Side-chain replacements in an antibody Fv designed against RelG

A phenylalanine in a loop of the toxin RelG, from unclassified Bacteroidales, lies against both the heavy chain (HC) and light chain (LC) of the starting Fv. All structures and binding changes here are computed from predicted interfaces, not measured.

Target sequence, possibly a single domain: MYNVIFSKKAEKMLNKLPNDYYRLIKRHISSLEQNPRPFGYCKLVGSDDKYRIRTGDYRVVYSIKDDVLTVKVIKIDHRSEVYRV

Starting Fv: VH: EVQLQESGPSLVKPSQTLSLTCSVTGDSITSNWWSWIRKFPGNKLEYMGYINHEGGAYYHPSLKSRISITRDTSKNQHYLQLSSVTTEDTATYYCANANFDYWGEGTLVTVSA VL: DIVLTQSPATLSVTPGDSVSLSCRASQSVKFYLHWYQQKSHESPRLLIKYIEVRSSGIPSRFSGSGSGTDFTLSINSVETEDFGMYFCQQLYKFPFTFGGGTKLEIK

Backbone model:
């Protein structure tokens, strides 16, 4: 079971979310404790330990350190029409 | 914007291999996971399988002996092959992204002698 | 495979009626439940994701609720454009199965 920690940037964004998205993202983060590589995860290009998932209209970027069973949520971004997918 | 389009023959004879292409524009197929779904006459939907961002494919157990999902990253396309088809494989075939917010238009494939 | 049972199979209503569509799972799918609308000759349209979150561009008359094994799609004041098929899908365990659908038709 992985320990999940948050960057300050990610924690700040989490606290700004509408209630339904706050609940949704908290549910997905709880799921990362049990499986940090869920359906639809993608490894970021040029990274050994950074990944992203999509949670509704938001993108969650996180790192996995398997040797110490730690997931760090790095940032949470709202998707825009300027971004790909 | 992301767009998906299925293409391939609309008529396939029994025992042949059904081959379909999903063409993706507006995103790289190496940046997401992609699904194939089919809809039978009578409005029954079946999830067939997916291909992940690294090219690994996973299949519905009932289809595993007959199905192949592959890709060509240079063409930004992924492909469905279903071998040894029967009339029970007559369906509309869709591709979709892993979030299921983008679907192709679907292509009807009829399996008939 | 997780079986999703949708009821009723057909729902006949007059525009302006409010309706609820049921989806029941054979085992818990936690929050991994989507709802789709499909009109004749169109692709499925994602309405509600993860039980309760409306997809972009979906009118507020559509809402989702439920938990675990029992899920409801509600349409408040049905409009003529809402007639068609409605499907639920679970994304908890592969293969990601669909329900049998509910046809919403004009009375």

Numbering is sequential along each chain, and residues without an HC or LC label belong to RelG. The HC covers the F39–K43 loop and strand residues R52 and R54, while the LC covers the helix spanning D20–S31. Each mutant is built on and compared with the current lead, initially the starting Fv.

Predicted binding with LC Y32→D worsens. The CDR-L1 tyrosine hydrogen-bonds to RelG S31, whereas aspartate makes no stable contact and is probably too short to reach the helix.

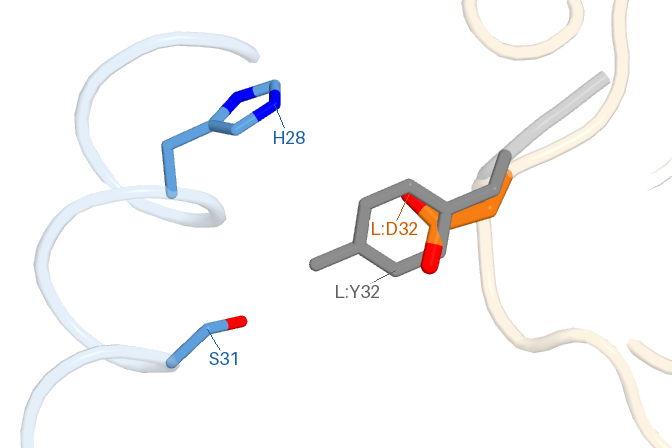
LC Y32→D near RelG H28 and S31, with the old side chain gray, the new one orange and target residues blue. In every panel, a dashed line is a polar contact in that particular model; the text counts only contacts that most of the models share.

HC N99→G, in CDR-H3, has a neutral influence on modelled binding. Packing against R54 disappears, as does the LC Y32 hydrogen bond to RelG S31, suggesting that neither is essential.

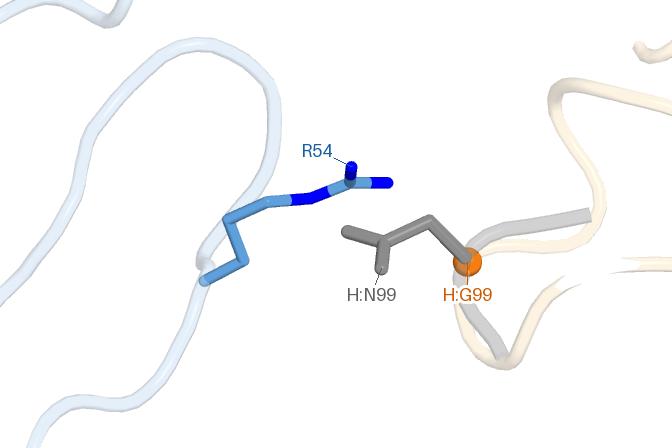
HC N99→G beside RelG R54.

HC H53→L is predicted to hurt binding. The CDR-H2 histidine rests against Y41 and C42 and hydrogen-bonds to the backbone of Y41 and K43. Leucine keeps only the C42 contact, so its branched side chain may cover this loop less well than a flat ring.

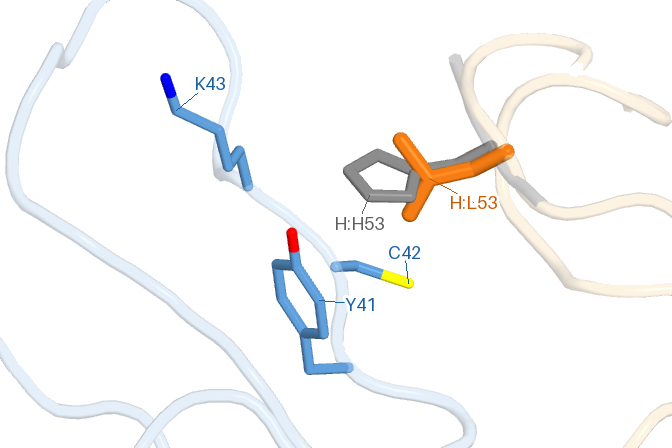
HC H53→L with RelG Y41, C42 and K43.

Computed binding holds with HC N32→Q. The CDR-H1 asparagine only grazes C42, and the longer glutamine brushes R52 and R54 as well without forming a firm interaction.

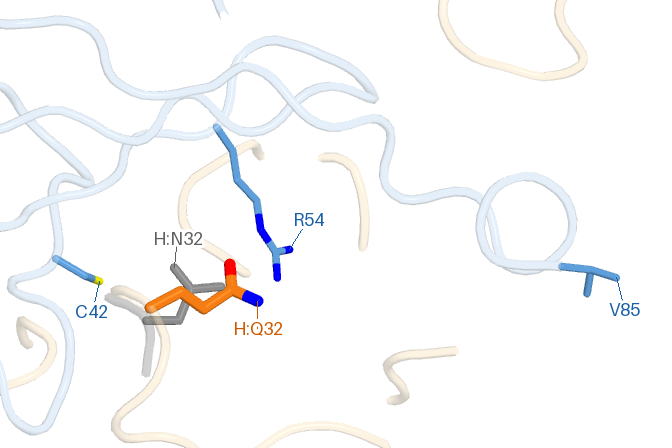
HC N32→Q with RelG C42, R54 and V85.

HC S31→D + HC Y102→E + LC Y50→K strongly disfavors binding in the model. HC D31 preserves a backbone hydrogen bond to R52, and HC E102 loses a faint contact with R79. In CDR-L2, lysine keeps the tyrosine's L24 contact but trades H28 for a backbone hydrogen bond to R27. Nearby, LC F31 loses L24 and H28. Poorer helix coverage may outweigh the contacts gained elsewhere, although no replacement is isolated.

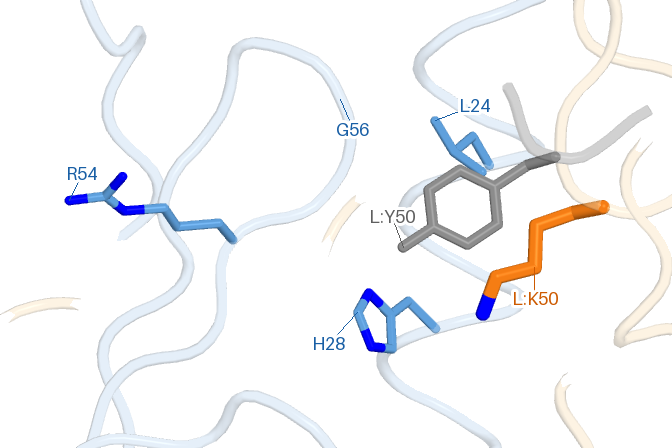
LC Y50→K with RelG L24, H28, R54 and G56.

HC D27→S + HC Y50→W + LC Y50→R is expected to hurt binding severely, and the complex cannot be modelled reliably. HC D27 has no stable contact in the lead, but HC Y50 lies against F39 and LC Y50 against L24 and H28. Crowding at F39 and added positive charge near a basic surface are both possible causes.

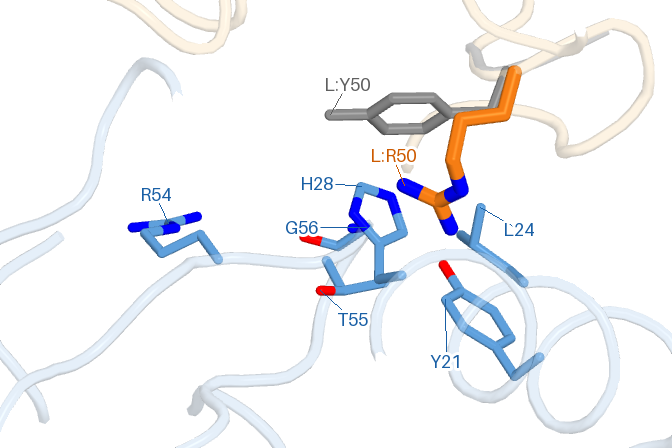
LC Y50→R, overlaid on the lead's pose, with RelG Y21, L24, H28, R54, T55 and G56.

Predicted binding with HC S35→G + HC H53→F + LC Y32→R improves, and this mutant becomes the current lead. HC position 35 makes no stable target contact before or after. HC F53 gives up the histidine's hydrogen bonds but packs along Y41, C42 and K43, while LC R32 is long enough to hydrogen-bond to RelG S31 as tyrosine does. Broader ring packing is a plausible contributor, but the gain belongs to the combination.

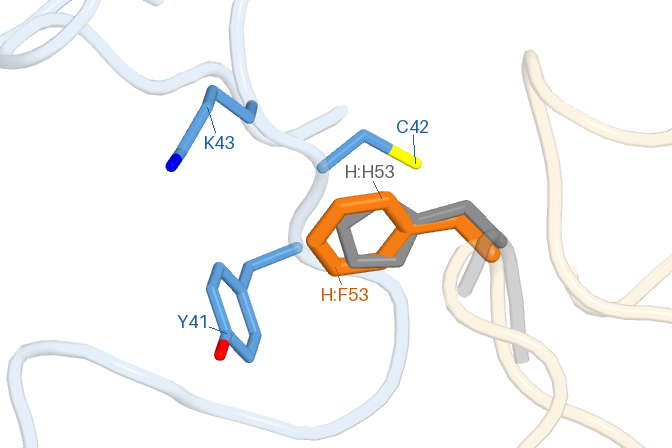
HC H53→F with RelG Y41, C42 and K43.

LC F96→W, in CDR-L3, disfavors modelled binding. Both rings lie against F39, so the contacts do not explain the loss. The larger indole may fit poorly where the two chains meet.

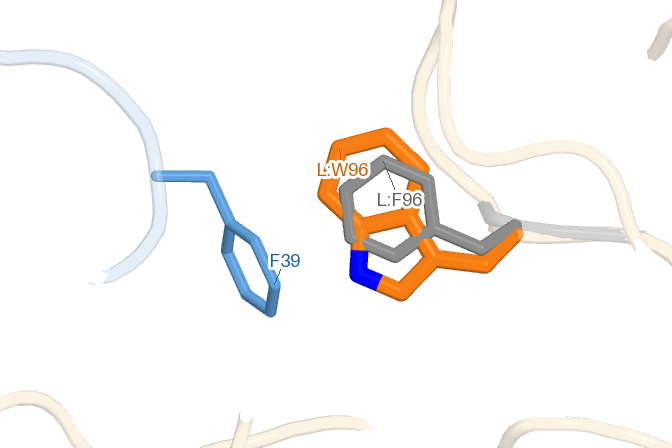
LC F96→W beside RelG F39.

HC N32→D is predicted to help binding and is carried into the current lead. A marginal contact with C42 gives way to a salt bridge with R54. Aspartate is nearly the same size as asparagine, and neutral glutamine brings no gain, so negative charge near this arginine is the likely benefit.

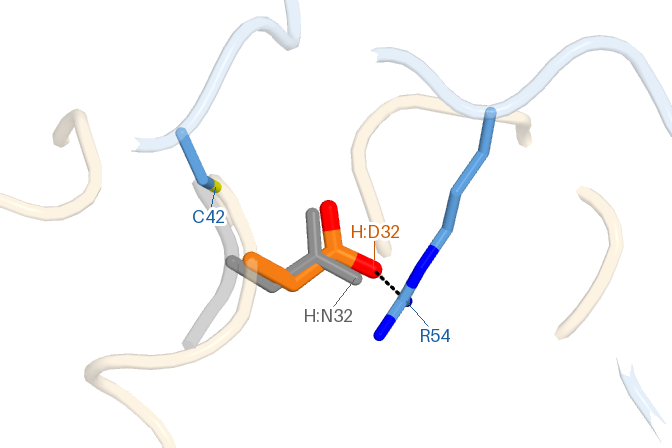
HC N32→D with RelG C42 and R54.

Computed binding holds with LC S55→D. Neither residue at this CDR-L2 position engages the target, and a salt bridge between HC D101 and R79 is lost without evident cost.

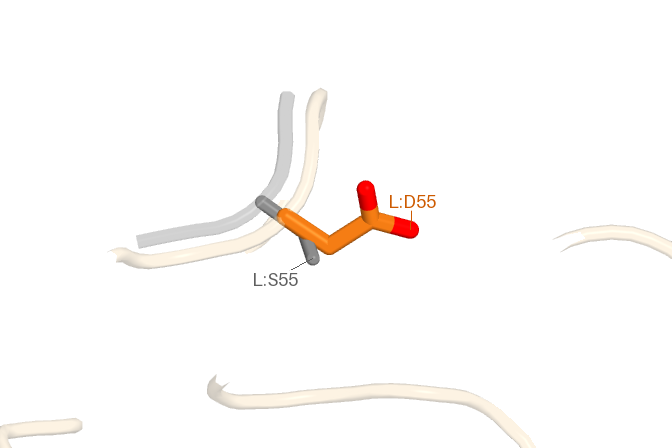
LC S55→D, with no RelG residue close enough to be drawn.

HC S31→T has little influence on predicted binding. The backbone hydrogen bond from this CDR-H1 position to R52 persists. The neighboring HC D32 loses its salt bridge with R54, which suggests that the aspartate's benefit does not depend on one fixed pairing.

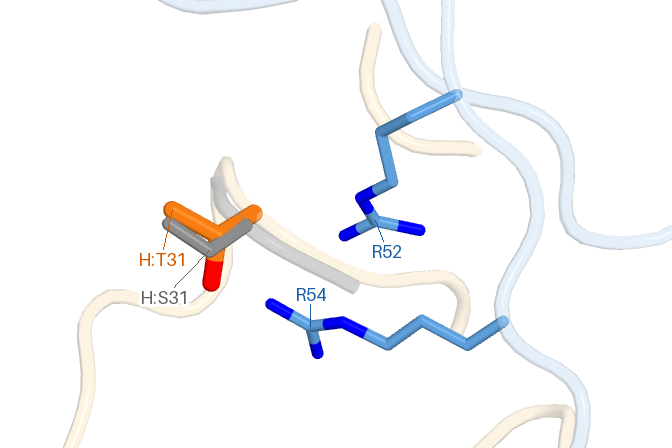
HC S31→T with RelG R52 and R54.

HC W33→R is expected to hurt binding badly and yields no dependable model of the complex. The CDR-H1 tryptophan spans F39, G40 and Y41 and hydrogen-bonds to the Y41 backbone. Arginine can donate hydrogen bonds, but probably cannot substitute for that broad, rigid surface.

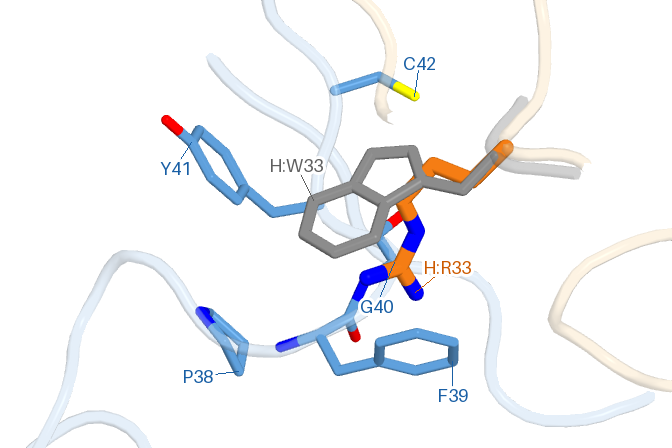
HC W33→R, overlaid on the lead's pose, with RelG P38, F39, G40, Y41 and C42.

Modelled binding with LC K49→L improves, and the replacement joins the current lead. This framework lysine packs against G56, but the salt bridge it makes with D57 in the starting Fv is already absent. Leucine only skims L24, T55 and G56, so contacts do not account for the gain. Removing an unpaired charge from the interface may be what helps.

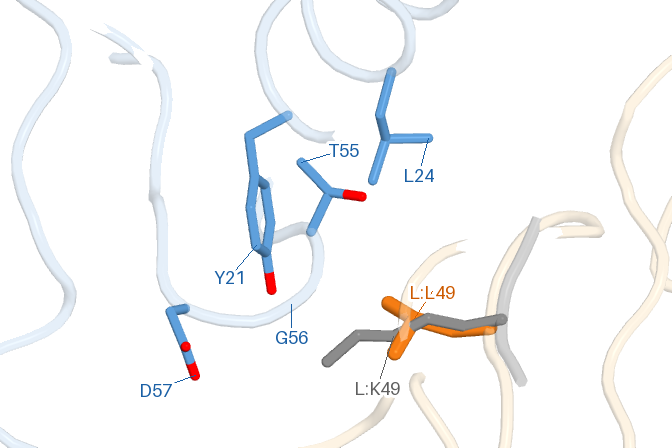
LC K49→L with RelG Y21, L24, T55, G56 and D57.

HC D32→N + LC Y50→T + LC F96→Y strongly disfavors predicted binding. The R54 salt bridge is lost, although HC N99 gains a hydrogen bond to that arginine. LC T50 still touches L24 and H28, and LC Y96 still touches F39, but LC F31 loses L24. Reversing the favorable aspartate probably contributes, and the smaller threonine may cover the helix less fully.

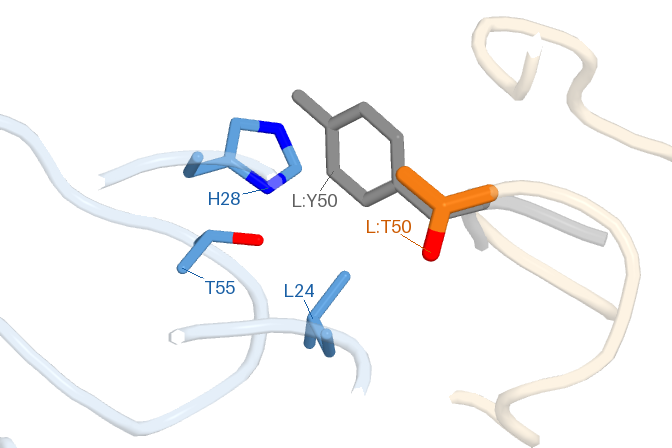
LC Y50→T with RelG L24, H28 and T55.

HC D27→T + HC Y102→D + LC F31→Y seems not to matter for computed binding. Neither new HC residue contacts the target steadily. In CDR-L1, tyrosine retains the ring's packing on L24, R27 and H28 and adds hydrogen bonds to RelG H28 and S31. These bring no net gain in this combination, perhaps because they replace bonds to water.

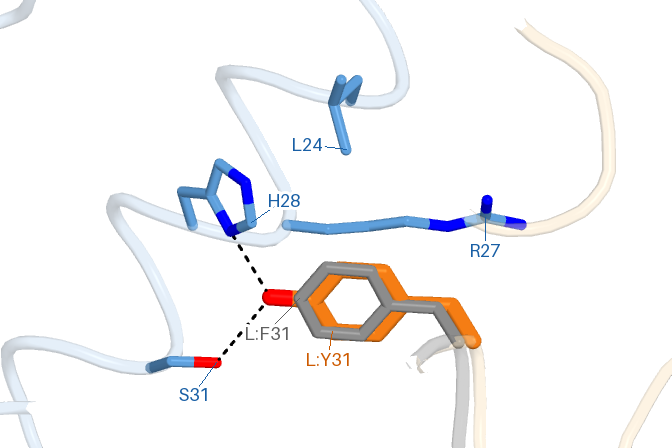
LC F31→Y with RelG L24, R27, H28 and S31.

Predicted binding holds with HC S31→D. The backbone hydrogen bond to R52 remains, and the carboxylate forms no salt bridge. This result also makes the replacement an unlikely sole cause of the earlier loss with HC Y102→E and LC Y50→K.

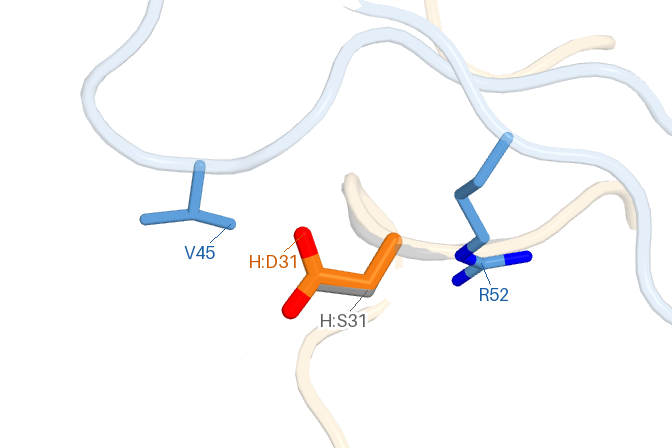
HC S31→D with RelG V45 and R52.

LC F31→V sharply disfavors modelled binding. Phenylalanine spans L24, R27 and H28, whereas valine reaches only R27, and LC R32 loses its hydrogen bond to RelG S31. Together with the tolerated tyrosine, this points to a need for a large ring against the helix.

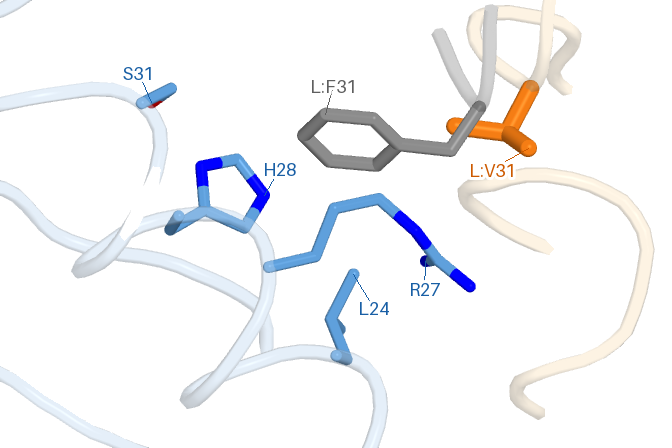
LC F31→V with RelG L24, R27, H28 and S31.

HC D32→E is expected to make little difference to binding. Glutamate also forms the salt bridge with R54, so charge appears to matter more here than length. The lead retains aspartate.

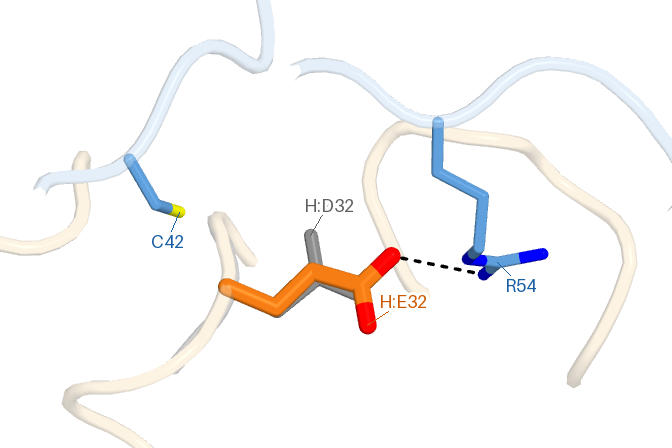
HC D32→E with RelG C42 and R54.

The best design carries HC N32→D + HC S35→G + HC H53→F + LC Y32→R + LC K49→L. It is predicted to bind far better than the starting Fv, and its interface is modelled with confidence.

Final Fv: VH: EVQLQESGPSLVKPSQTLSLTCSVTGDSITSDWWGWIRKFPGNKLEYMGYINFEGGAYYHPSLKSRISITRDTSKNQHYLQLSSVTTEDTATYYCANANFDYWGEGTLVTVSA VL: DIVLTQSPATLSVTPGDSVSLSCRASQSVKFRLHWYQQKSHESPRLLILYIEVRSSGIPSRFSGSGSGTDFTLSINSVETEDFGMYFCQQLYKFPFTFGGGTKLEIK

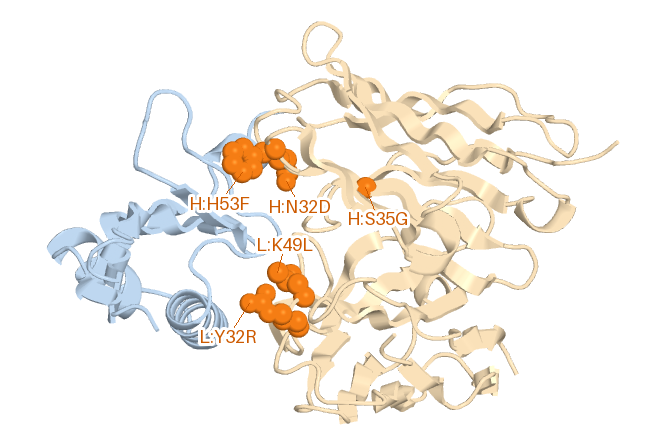
The final complex, with RelG pale blue, the Fv pale orange and side chains that differ from the start as orange spheres.

The predictions favor aromatic coverage of two RelG surfaces. On the F39–K43 loop, they favor tryptophan at HC 33, a ring at HC 53 and phenylalanine at LC 96, with HC Y50 and HC A98 completing the enclosure of F39. On the helix, they favor phenylalanine or tyrosine at LC 31 and a long hydrogen-bonding side chain at LC 32. Tyrosine is the safest choice at LC 50, although its alternatives appear only in combinations. An acidic residue at HC 32 suits R54, and leucine is preferred to lysine at LC 49.

The replacements to avoid, according to the model, are arginine at HC 33, leucine at HC 53, valine at LC 31, aspartate at LC 32 and tryptophan at LC 96. Although the site is rich in arginine, extra negative charge at HC 31 or LC 55 brings no predicted gain, so an added acid appears useful only where it can reach a basic partner.